Designing a minibinder against a head-tail connector protein

The target is a head-tail connector protein from Eubacteriales, or possibly one domain of it. Every structure and outcome here comes from a model's prediction, not from an experiment.

Target sequence: MRISDVTPGTVAEYARLPEGSYTEMELRGIMAAARQYIEGYTGIKQYPENPEGPALDDYEDLTLAYLILCQDLYDNRSTQQDNAAVNRTLDTILGMHGRNLVCG

Starting 85-residue binder: MSSKKKKKSEKFFASMFKMFVEIIRRFIAMYKNGDDKYDLRAAEFIVRDAERHIRVYKDYESPEVKKQIAELEKVIEEWKKLLSQ

Co-folded model of the target and the binder:
Amino acid sequence: MRISDVTPGTVAEYARLPEGSYTEMELRGIMAAARQYIEGYTGIKQYPENPEGPALDDYEDLTLAYLILCQDLYDNRSTQQDNAAVNRTLDTILGMHGRNLVCG
Amino acid sequence: MSSKKKKKSEKFFASMFKMFVEIIRRFIAMYKNGDDKYDLRAAEFIVRDAERHIRVYKDYESPEVKKQIAELEKVIEEWKKLLSQ
């Protein structure tokens, strides 16, 4: 499954969100934030300008990281709590694809 | 649920369990090779999350999903055995 195959419904199913507990607009915002985070972390784009370059859809493990991050962002949308286990998990999966983060 | 909707959900769950299998295999390989990117807490989180999803979907009536769950249980057991050594 590719990141481009993920819909608001997919996120809700993965996170087991109760019916009626979310809106599509909420989940689309979370999905956009999660995509931007992964793109910034790995340097891999969802829609690269170079079609021969890597894209997020090339890596199924990034799709799992994306779903985990979407769930975490949803769970913490009102409290901004960091989850150390989730952070270490994301660092490990995303780190397999390299880091292009700019230290500032 | 329509048959198209059931088939879409079936493909999603099979893919989800396949993704768990593949990432746990990578953690096993990293552990065996002494890779400094291996993180025990990251592996524990993934295994715990995989086990949670297995419990939720163990009775899902799909040969393909059941196949992926069985493979996932196998790799989780391999990972646990490595930790006990």

The target's site is mostly helical. Tyr14, Leu64, Ile68, Ile93 and Met96 offer nonpolar surface, bordered by acidic Glu13, Glu60 and Asp61 and basic Arg16 and Arg88. The binder lays two helices against it. Each design adds mutations to the running best, initially the starting binder, and is compared with it.

1. Problem: If only predicted gains in binding are worth keeping, does a design with p.Arg26Ala, p.Ile46Arg, p.Asp49Asn and p.Tyr57Ile qualify? Solution: It doesn't; predicted binding goes down. Beforehand, binder Arg26 forms a salt bridge with target Asp61, Ile46 rests on target Thr89, Asp49 hydrogen-bonds to target Tyr14, and Tyr57 grazes target Glu13. The variant cannot be placed reliably, so its contacts are unknown. Alanine cannot make that salt bridge, and arginine may fit poorly in isoleucine's place, but neither explanation is tested alone.

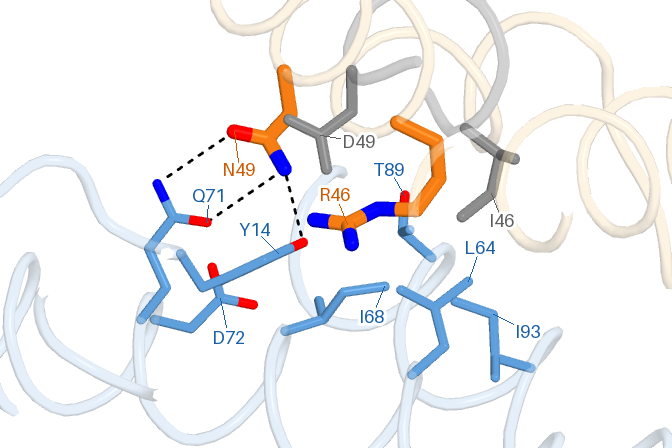
The binder's p.Ile46Arg and p.Asp49Asn near target Tyr14, Gln71 and Thr89, with old side chains gray, new ones orange and target residues blue. Here and below, any dashes link polar atoms that lie close in one sampled model; the text follows the consensus of the predictions, so the two can differ.

2. Problem: After p.Ile23Val and p.Asp49Glu, how well does this binder bind? Solution: Much better than before, the model predicts. On the first helix, the smaller Val23 trades target Ile93 and Met96 for Asp61 and Leu64. On the second, the longer Glu49 hydrogen-bonds to target Gln71 instead of Tyr14. Binder Phe12 also gains contact with target Glu13. The helices may be seated better, through either mutation or both. This becomes the running best.

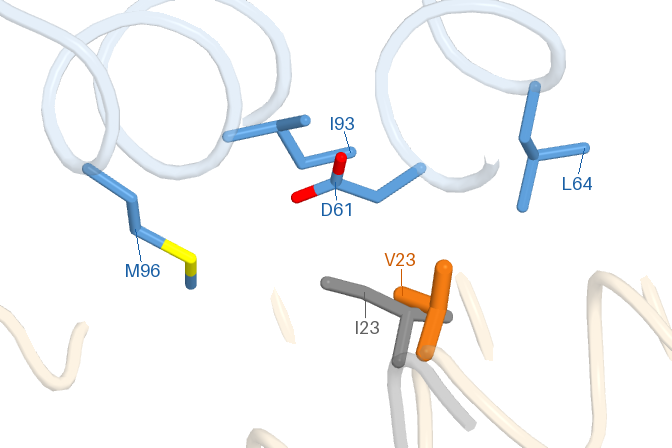
The binder's p.Ile23Val beside target Asp61, Leu64, Ile93 and Met96.

3. Problem: What's the verdict on p.Phe12Leu with p.Glu49Phe? Solution: Unfavourable, with far weaker predicted binding. In the running best, binder Phe12 spreads across target Met1, Thr10, Glu13 and Tyr14, and Glu49 bonds to target Gln71. No trustworthy arrangement emerges for the variant. Leucine offers less surface, and phenylalanine at 49 cannot keep the hydrogen bond, so either could contribute.

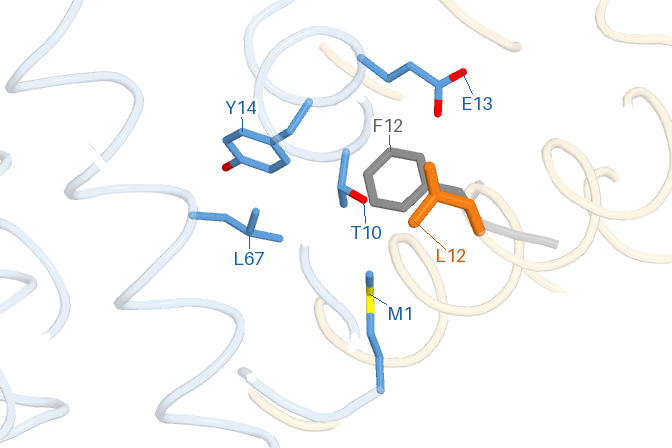
The binder's p.Phe12Leu, laid onto the earlier design's pose, near target Met1, Thr10, Glu13 and Tyr14.

4. Problem: How would p.Phe12Leu and p.Asp39Glu change the interaction with the target? Solution: They are predicted to weaken it greatly. Binder Leu12 keeps target Met1 and Thr10 but loses Glu13 and Tyr14. In the binder's loop, Asp39 only brushes target Arg88 and Thr92, and Glu39 makes no lasting contact. The reduced coverage at 12 is a plausible cause, though the loop change may share the blame.

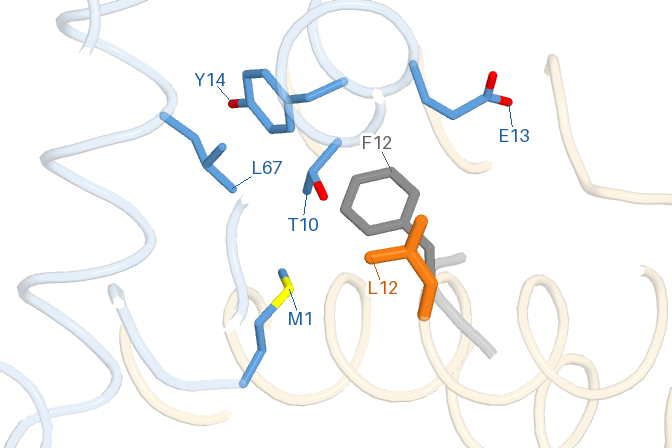
The binder's p.Phe12Leu among target Met1, Thr10, Glu13, Tyr14 and Leu67.

5. Problem: Is binding impaired by p.Arg26Met and p.Phe27Lys? Solution: Yes, severely, according to the prediction. Binder Met26 still touches target Met96 but, being neutral, loses the salt bridge to target Asp61. Lys27 meets target Thr92 and Met96 as Phe27 does, yet brings a charge to largely nonpolar surroundings, which is probably costly. The second helix loosens too, with binder Phe45 leaving target Ile68.

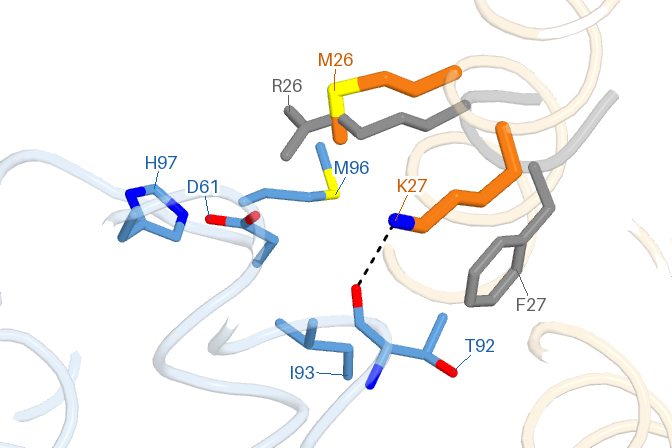
The binder's p.Arg26Met and p.Phe27Lys near target Asp61, Thr92, Ile93 and Met96.

6. Problem: With room only for predicted improvements, do p.Arg41Tyr and p.Glu49Gln make the cut? Solution: They don't; predicted binding drops sharply. Binder Tyr41 stays against target Arg88 without Arg41's like charge, and binder Asp39 gains a salt bridge there. However, Gln49 only skims target Tyr14 and Gln71, and both it and binder Arg52 lose hydrogen bonds to Gln71. Those losses may outweigh the relieved repulsion, though tyrosine could also be a poor fit.

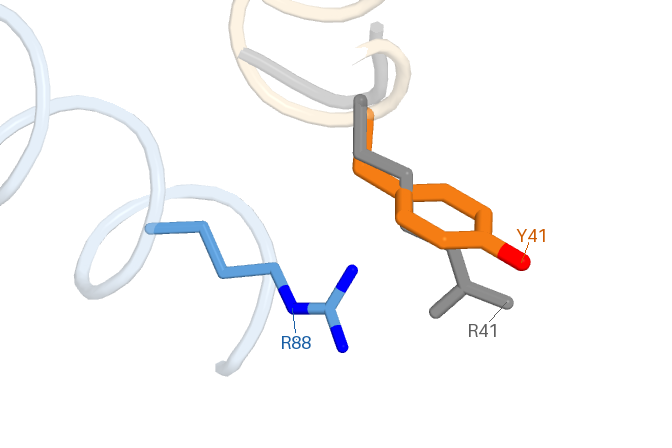
The binder's p.Arg41Tyr beside target Arg88.

7. Problem: After p.Ser9Arg and p.Arg41Glu, how well does the binder hold on? Solution: Better than before, by prediction. Binder Arg9 replaces serine's hydrogen bond to target Glu13 with a salt bridge. Glu41 turns a like-charge encounter with target Arg88 into a salt bridge, and binder Asp39 pairs with Arg88 too. Both mutations complement the target's charges, a likely reason for their joint gain. This is the new running best.

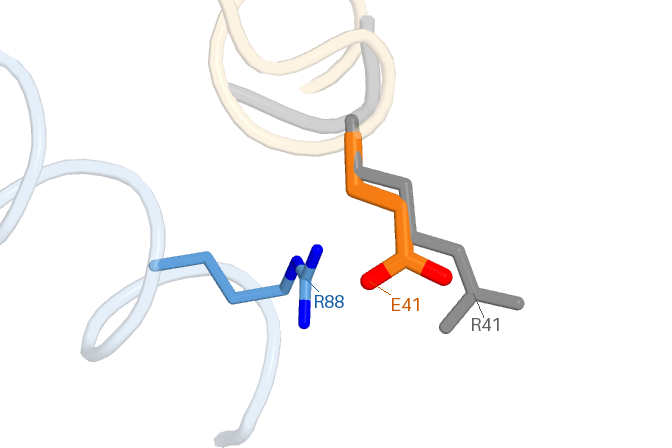
The binder's p.Arg41Glu beside target Arg88.

8. Problem: What's the verdict on p.Ser15Glu, p.Arg26Lys, p.Val56Ala and p.Tyr57Arg? Solution: Favourable: predicted binding improves. Binder Glu15 adds a hydrogen bond to the backbone of target Met1, and Arg57, where tyrosine makes only glancing contact, adds one to the backbone of target Glu13. Lys26 preserves the salt bridge to target Asp61, and Ala56 still meets target Arg16. The new bonds may outweigh the like charges that Glu15 and Arg57 bring near target Glu60 and Arg16, respectively. All four mutations are carried forward in the running best.

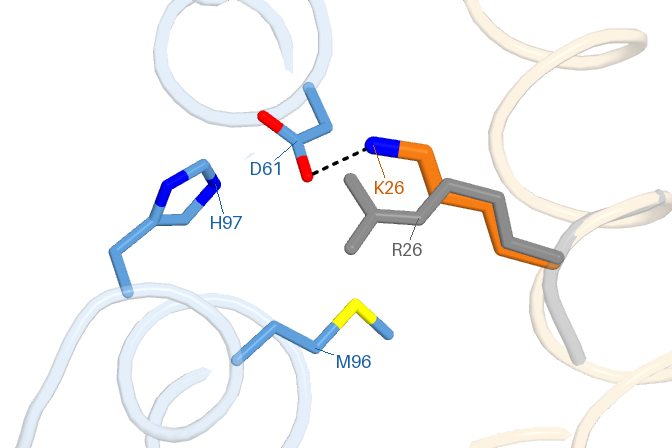
The binder's p.Arg26Lys near target Asp61, Met96 and His97.

9. Problem: How would p.Phe12Met and p.Arg57Thr change the interaction? Solution: They likely wouldn't, as predicted binding is about level. Binder Met12 keeps target Met1, Thr10 and Glu13 but loses Tyr14 and Leu67. Thr57 gives up the backbone bond to target Glu13 but also removes the like charge near target Arg16, which binder His53 now hydrogen-bonds. Gains and losses may cancel, with flexible methionine partly standing in for the ring. The running best stays.

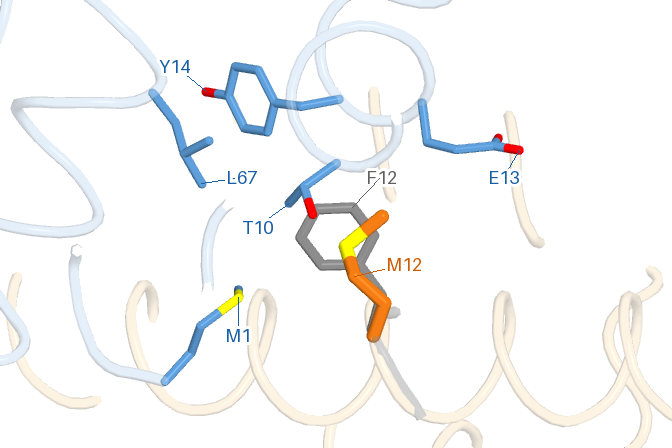
The binder's p.Phe12Met among target Met1, Thr10, Glu13, Tyr14 and Leu67.

10. Problem: Is binding impaired by p.Met16Leu and p.Glu41Ile? Solution: Yes, it is predicted to weaken. Binder Leu16 contacts target Tyr14 as methionine does, although binder Phe20 slips off that ring. Ile41 touches target Ala85 and Arg88 but cannot form a salt bridge. The extra nonpolar contact apparently fails to make up for the pair's losses.

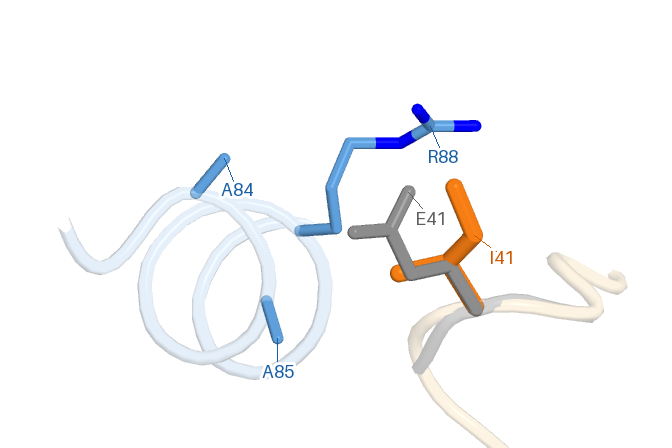
The binder's p.Glu41Ile near target Ala84, Ala85 and Arg88.

11. Problem: If a design must raise predicted binding to earn a place, does one with p.Phe12His and p.Glu41Gln qualify? Solution: It doesn't; predicted binding falls. The smaller, more polar His12 retains only target Met1 from phenylalanine's broad footprint. Binder Gln41 hydrogen-bonds to target Arg88 in place of the salt bridge. Similar shapes seem insufficient when nonpolar surface and charge are both given up.

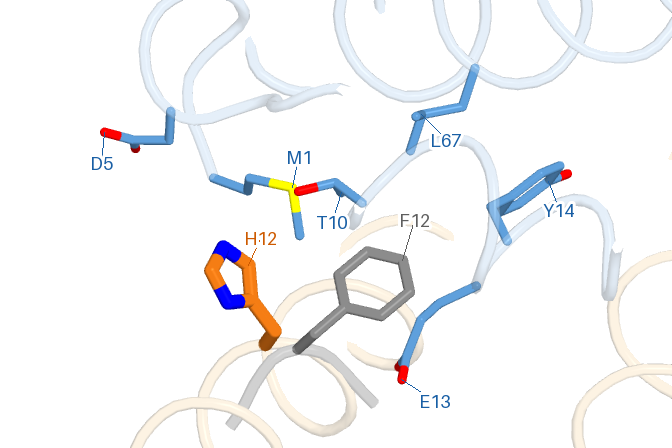
The binder's p.Phe12His with target Met1, Thr10, Glu13, Tyr14 and Leu67.

12. Problem: After p.Glu15Lys and p.Phe20Leu, how well does this binder bind? Solution: Far less well, the model suggests. Binder Lys15 removes the like charge near target Glu60 but loses the backbone bond to target Met1. Leu20 keeps target Leu64 and loses Tyr14. Binder Phe12 also leaves Tyr14, and Arg9's salt bridge to target Glu13 breaks, so this end of the first helix appears to loosen.

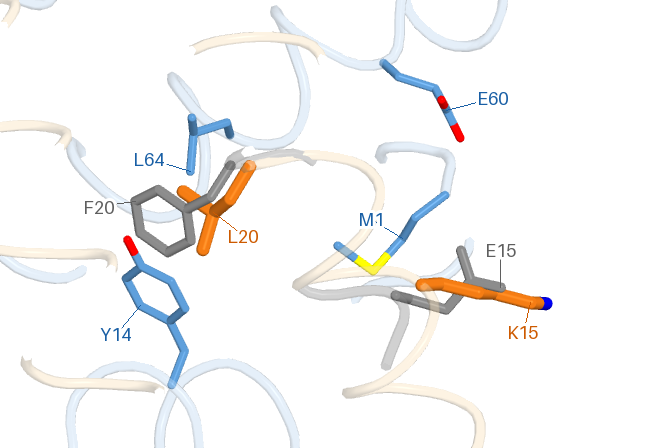
The binder's p.Glu15Lys and p.Phe20Leu near target Met1, Tyr14, Glu60 and Leu64.

13. Problem: What's the verdict on p.Phe12Leu, p.Met16Arg, p.Arg48Ala and p.Arg57Leu? Solution: Unfavourable, with weaker predicted binding. Binder Leu12 retains only target Met1. The binder's new Arg16 stays on target Tyr14 and forms a salt bridge with target Glu13, but binder Arg9 loses its own, so this looks like an exchange of partners. Ala48 gives up a faint contact with target Ala85, and Leu57 loses target Glu13 and Arg16. Thinner packing probably contributes.

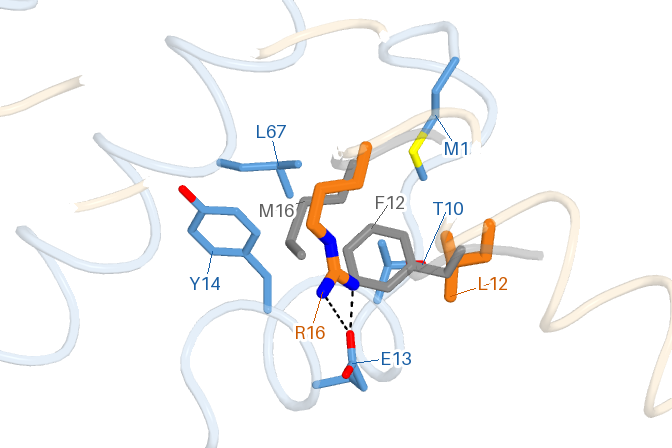
The binder's p.Phe12Leu and p.Met16Arg near target Met1, Thr10, Glu13 and Tyr14.

14. Problem: How would p.Val23Ile and p.Phe27Leu affect the interaction? Solution: Hardly at all, by prediction. Binder Leu27 only grazes target Thr92, whereas phenylalanine covers Thr92, Ile93 and Met96. The larger Ile23 keeps target Leu64 and Ile93 and swaps Asp61 for Met96. One side chain may be filling space the other vacates. The running best is unchanged.

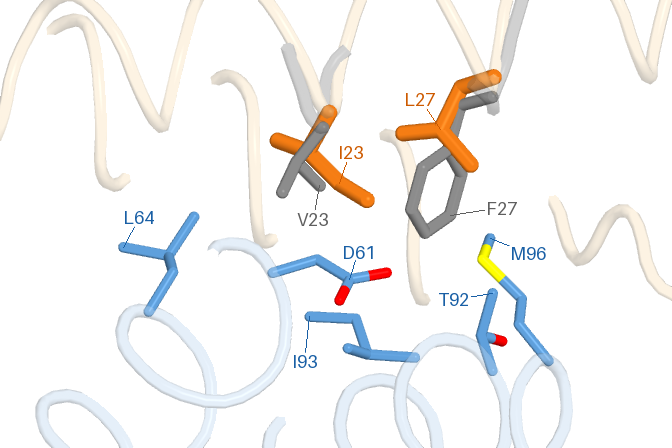
The binder's p.Val23Ile and p.Phe27Leu near target Leu64, Thr92, Ile93 and Met96.

15. Problem: Is binding impaired by p.Glu41Leu and p.His53Ser? Solution: Yes, the predicted loss is large. Binder Leu41 touches target Ala84, Ala85 and Arg88 but forfeits the salt bridge. His53 rests on target Tyr14, while the short Ser53 has no stable partner. The second helix thus loses a hold at each end, which may explain the size of the drop.

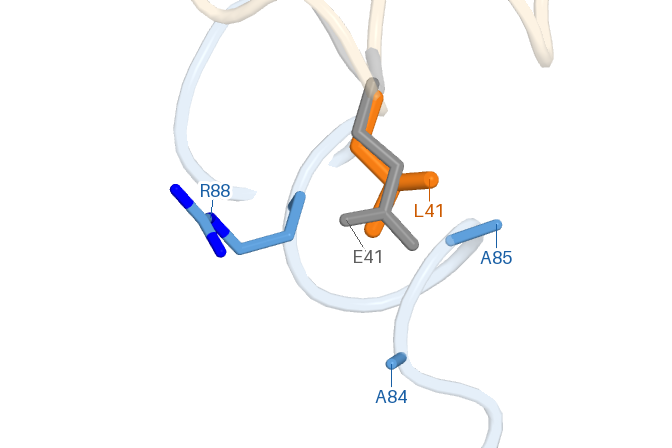
The binder's p.Glu41Leu near target Ala84, Ala85 and Arg88.

16. Problem: On a budget reserved for predicted gains, do p.Glu15Leu, p.Met16Arg, p.Phe20Arg and p.Lys26Tyr qualify? Solution: They don't; predicted binding falls steeply. The model finds no dependable placement, so only the old contacts can guide us. Leucine cannot make binder Glu15's bond to target Met1, nor tyrosine Lys26's salt bridge to target Asp61. Arginines also replace binder Met16 and Phe20, plausibly disrupting the nonpolar packing on target Tyr14 and Leu64.

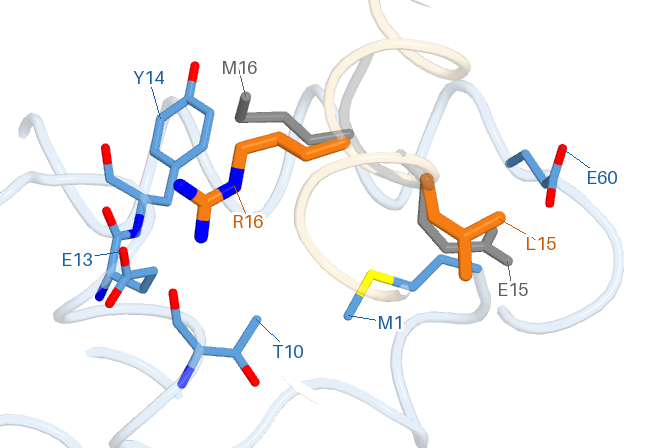
The binder's p.Glu15Leu and p.Met16Arg, laid onto the earlier design's pose, near target Met1, Glu13, Tyr14 and Glu60.

The overall best is design 8, which has a confidently modelled interface and is predicted to bind far better than the start. It carries p.Ser9Arg, p.Ser15Glu, p.Ile23Val, p.Arg26Lys, p.Arg41Glu, p.Asp49Glu, p.Val56Ala and p.Tyr57Arg.

Final sequence: MSSKKKKKREKFFAEMFKMFVEVIRKFIAMYKNGDDKYDLEAAEFIVREAERHIRARKDYESPEVKKQIAELEKVIEEWKKLLSQ

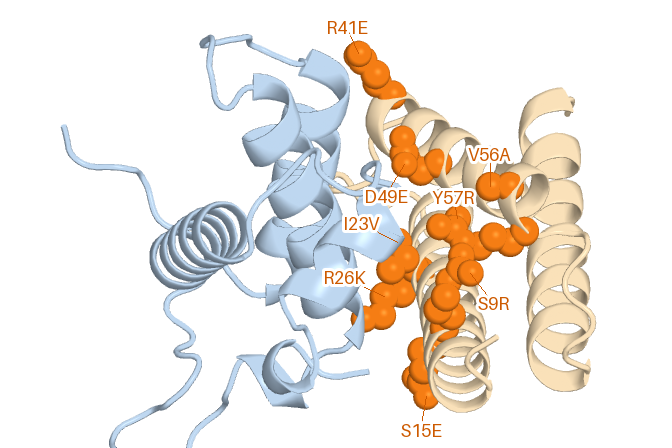
The whole final complex, with the target pale blue, the binder pale orange and side chains that differ from the start as orange spheres.

What does this target want from a binder? Although no mutation is tested alone, the predictions favour a nonpolar centre with matched charges around it. Binder Phe12, Met16, Phe20 and His53 surround target Tyr14. Position 12 suits phenylalanine, with methionine tolerated in one pairing. Positions 23 and 27 need nonpolar bulk near target Leu64, Ile93 and Met96, from valine with phenylalanine or isoleucine with leucine. Binder Met19 and Phe45 add packing on target Leu64 and Ile68, respectively, but are never varied.

At the edges, the predictions favour positive side chains at binder 9 and 26, facing target Glu13 and Asp61, and glutamate at 41, facing target Arg88. Glutamate at 15 bonds to the target's backbone, while Arg57 seems replaceable. Glu49 arrives with the largest gain, but its bond to target Gln71 is not evident in the final model, leaving its role uncertain. The predictions argue against leucine or histidine at 12, charges at 16, 20 or 27, neutral replacements at 26 or 41, and shrinking the side chains at 20 or 53.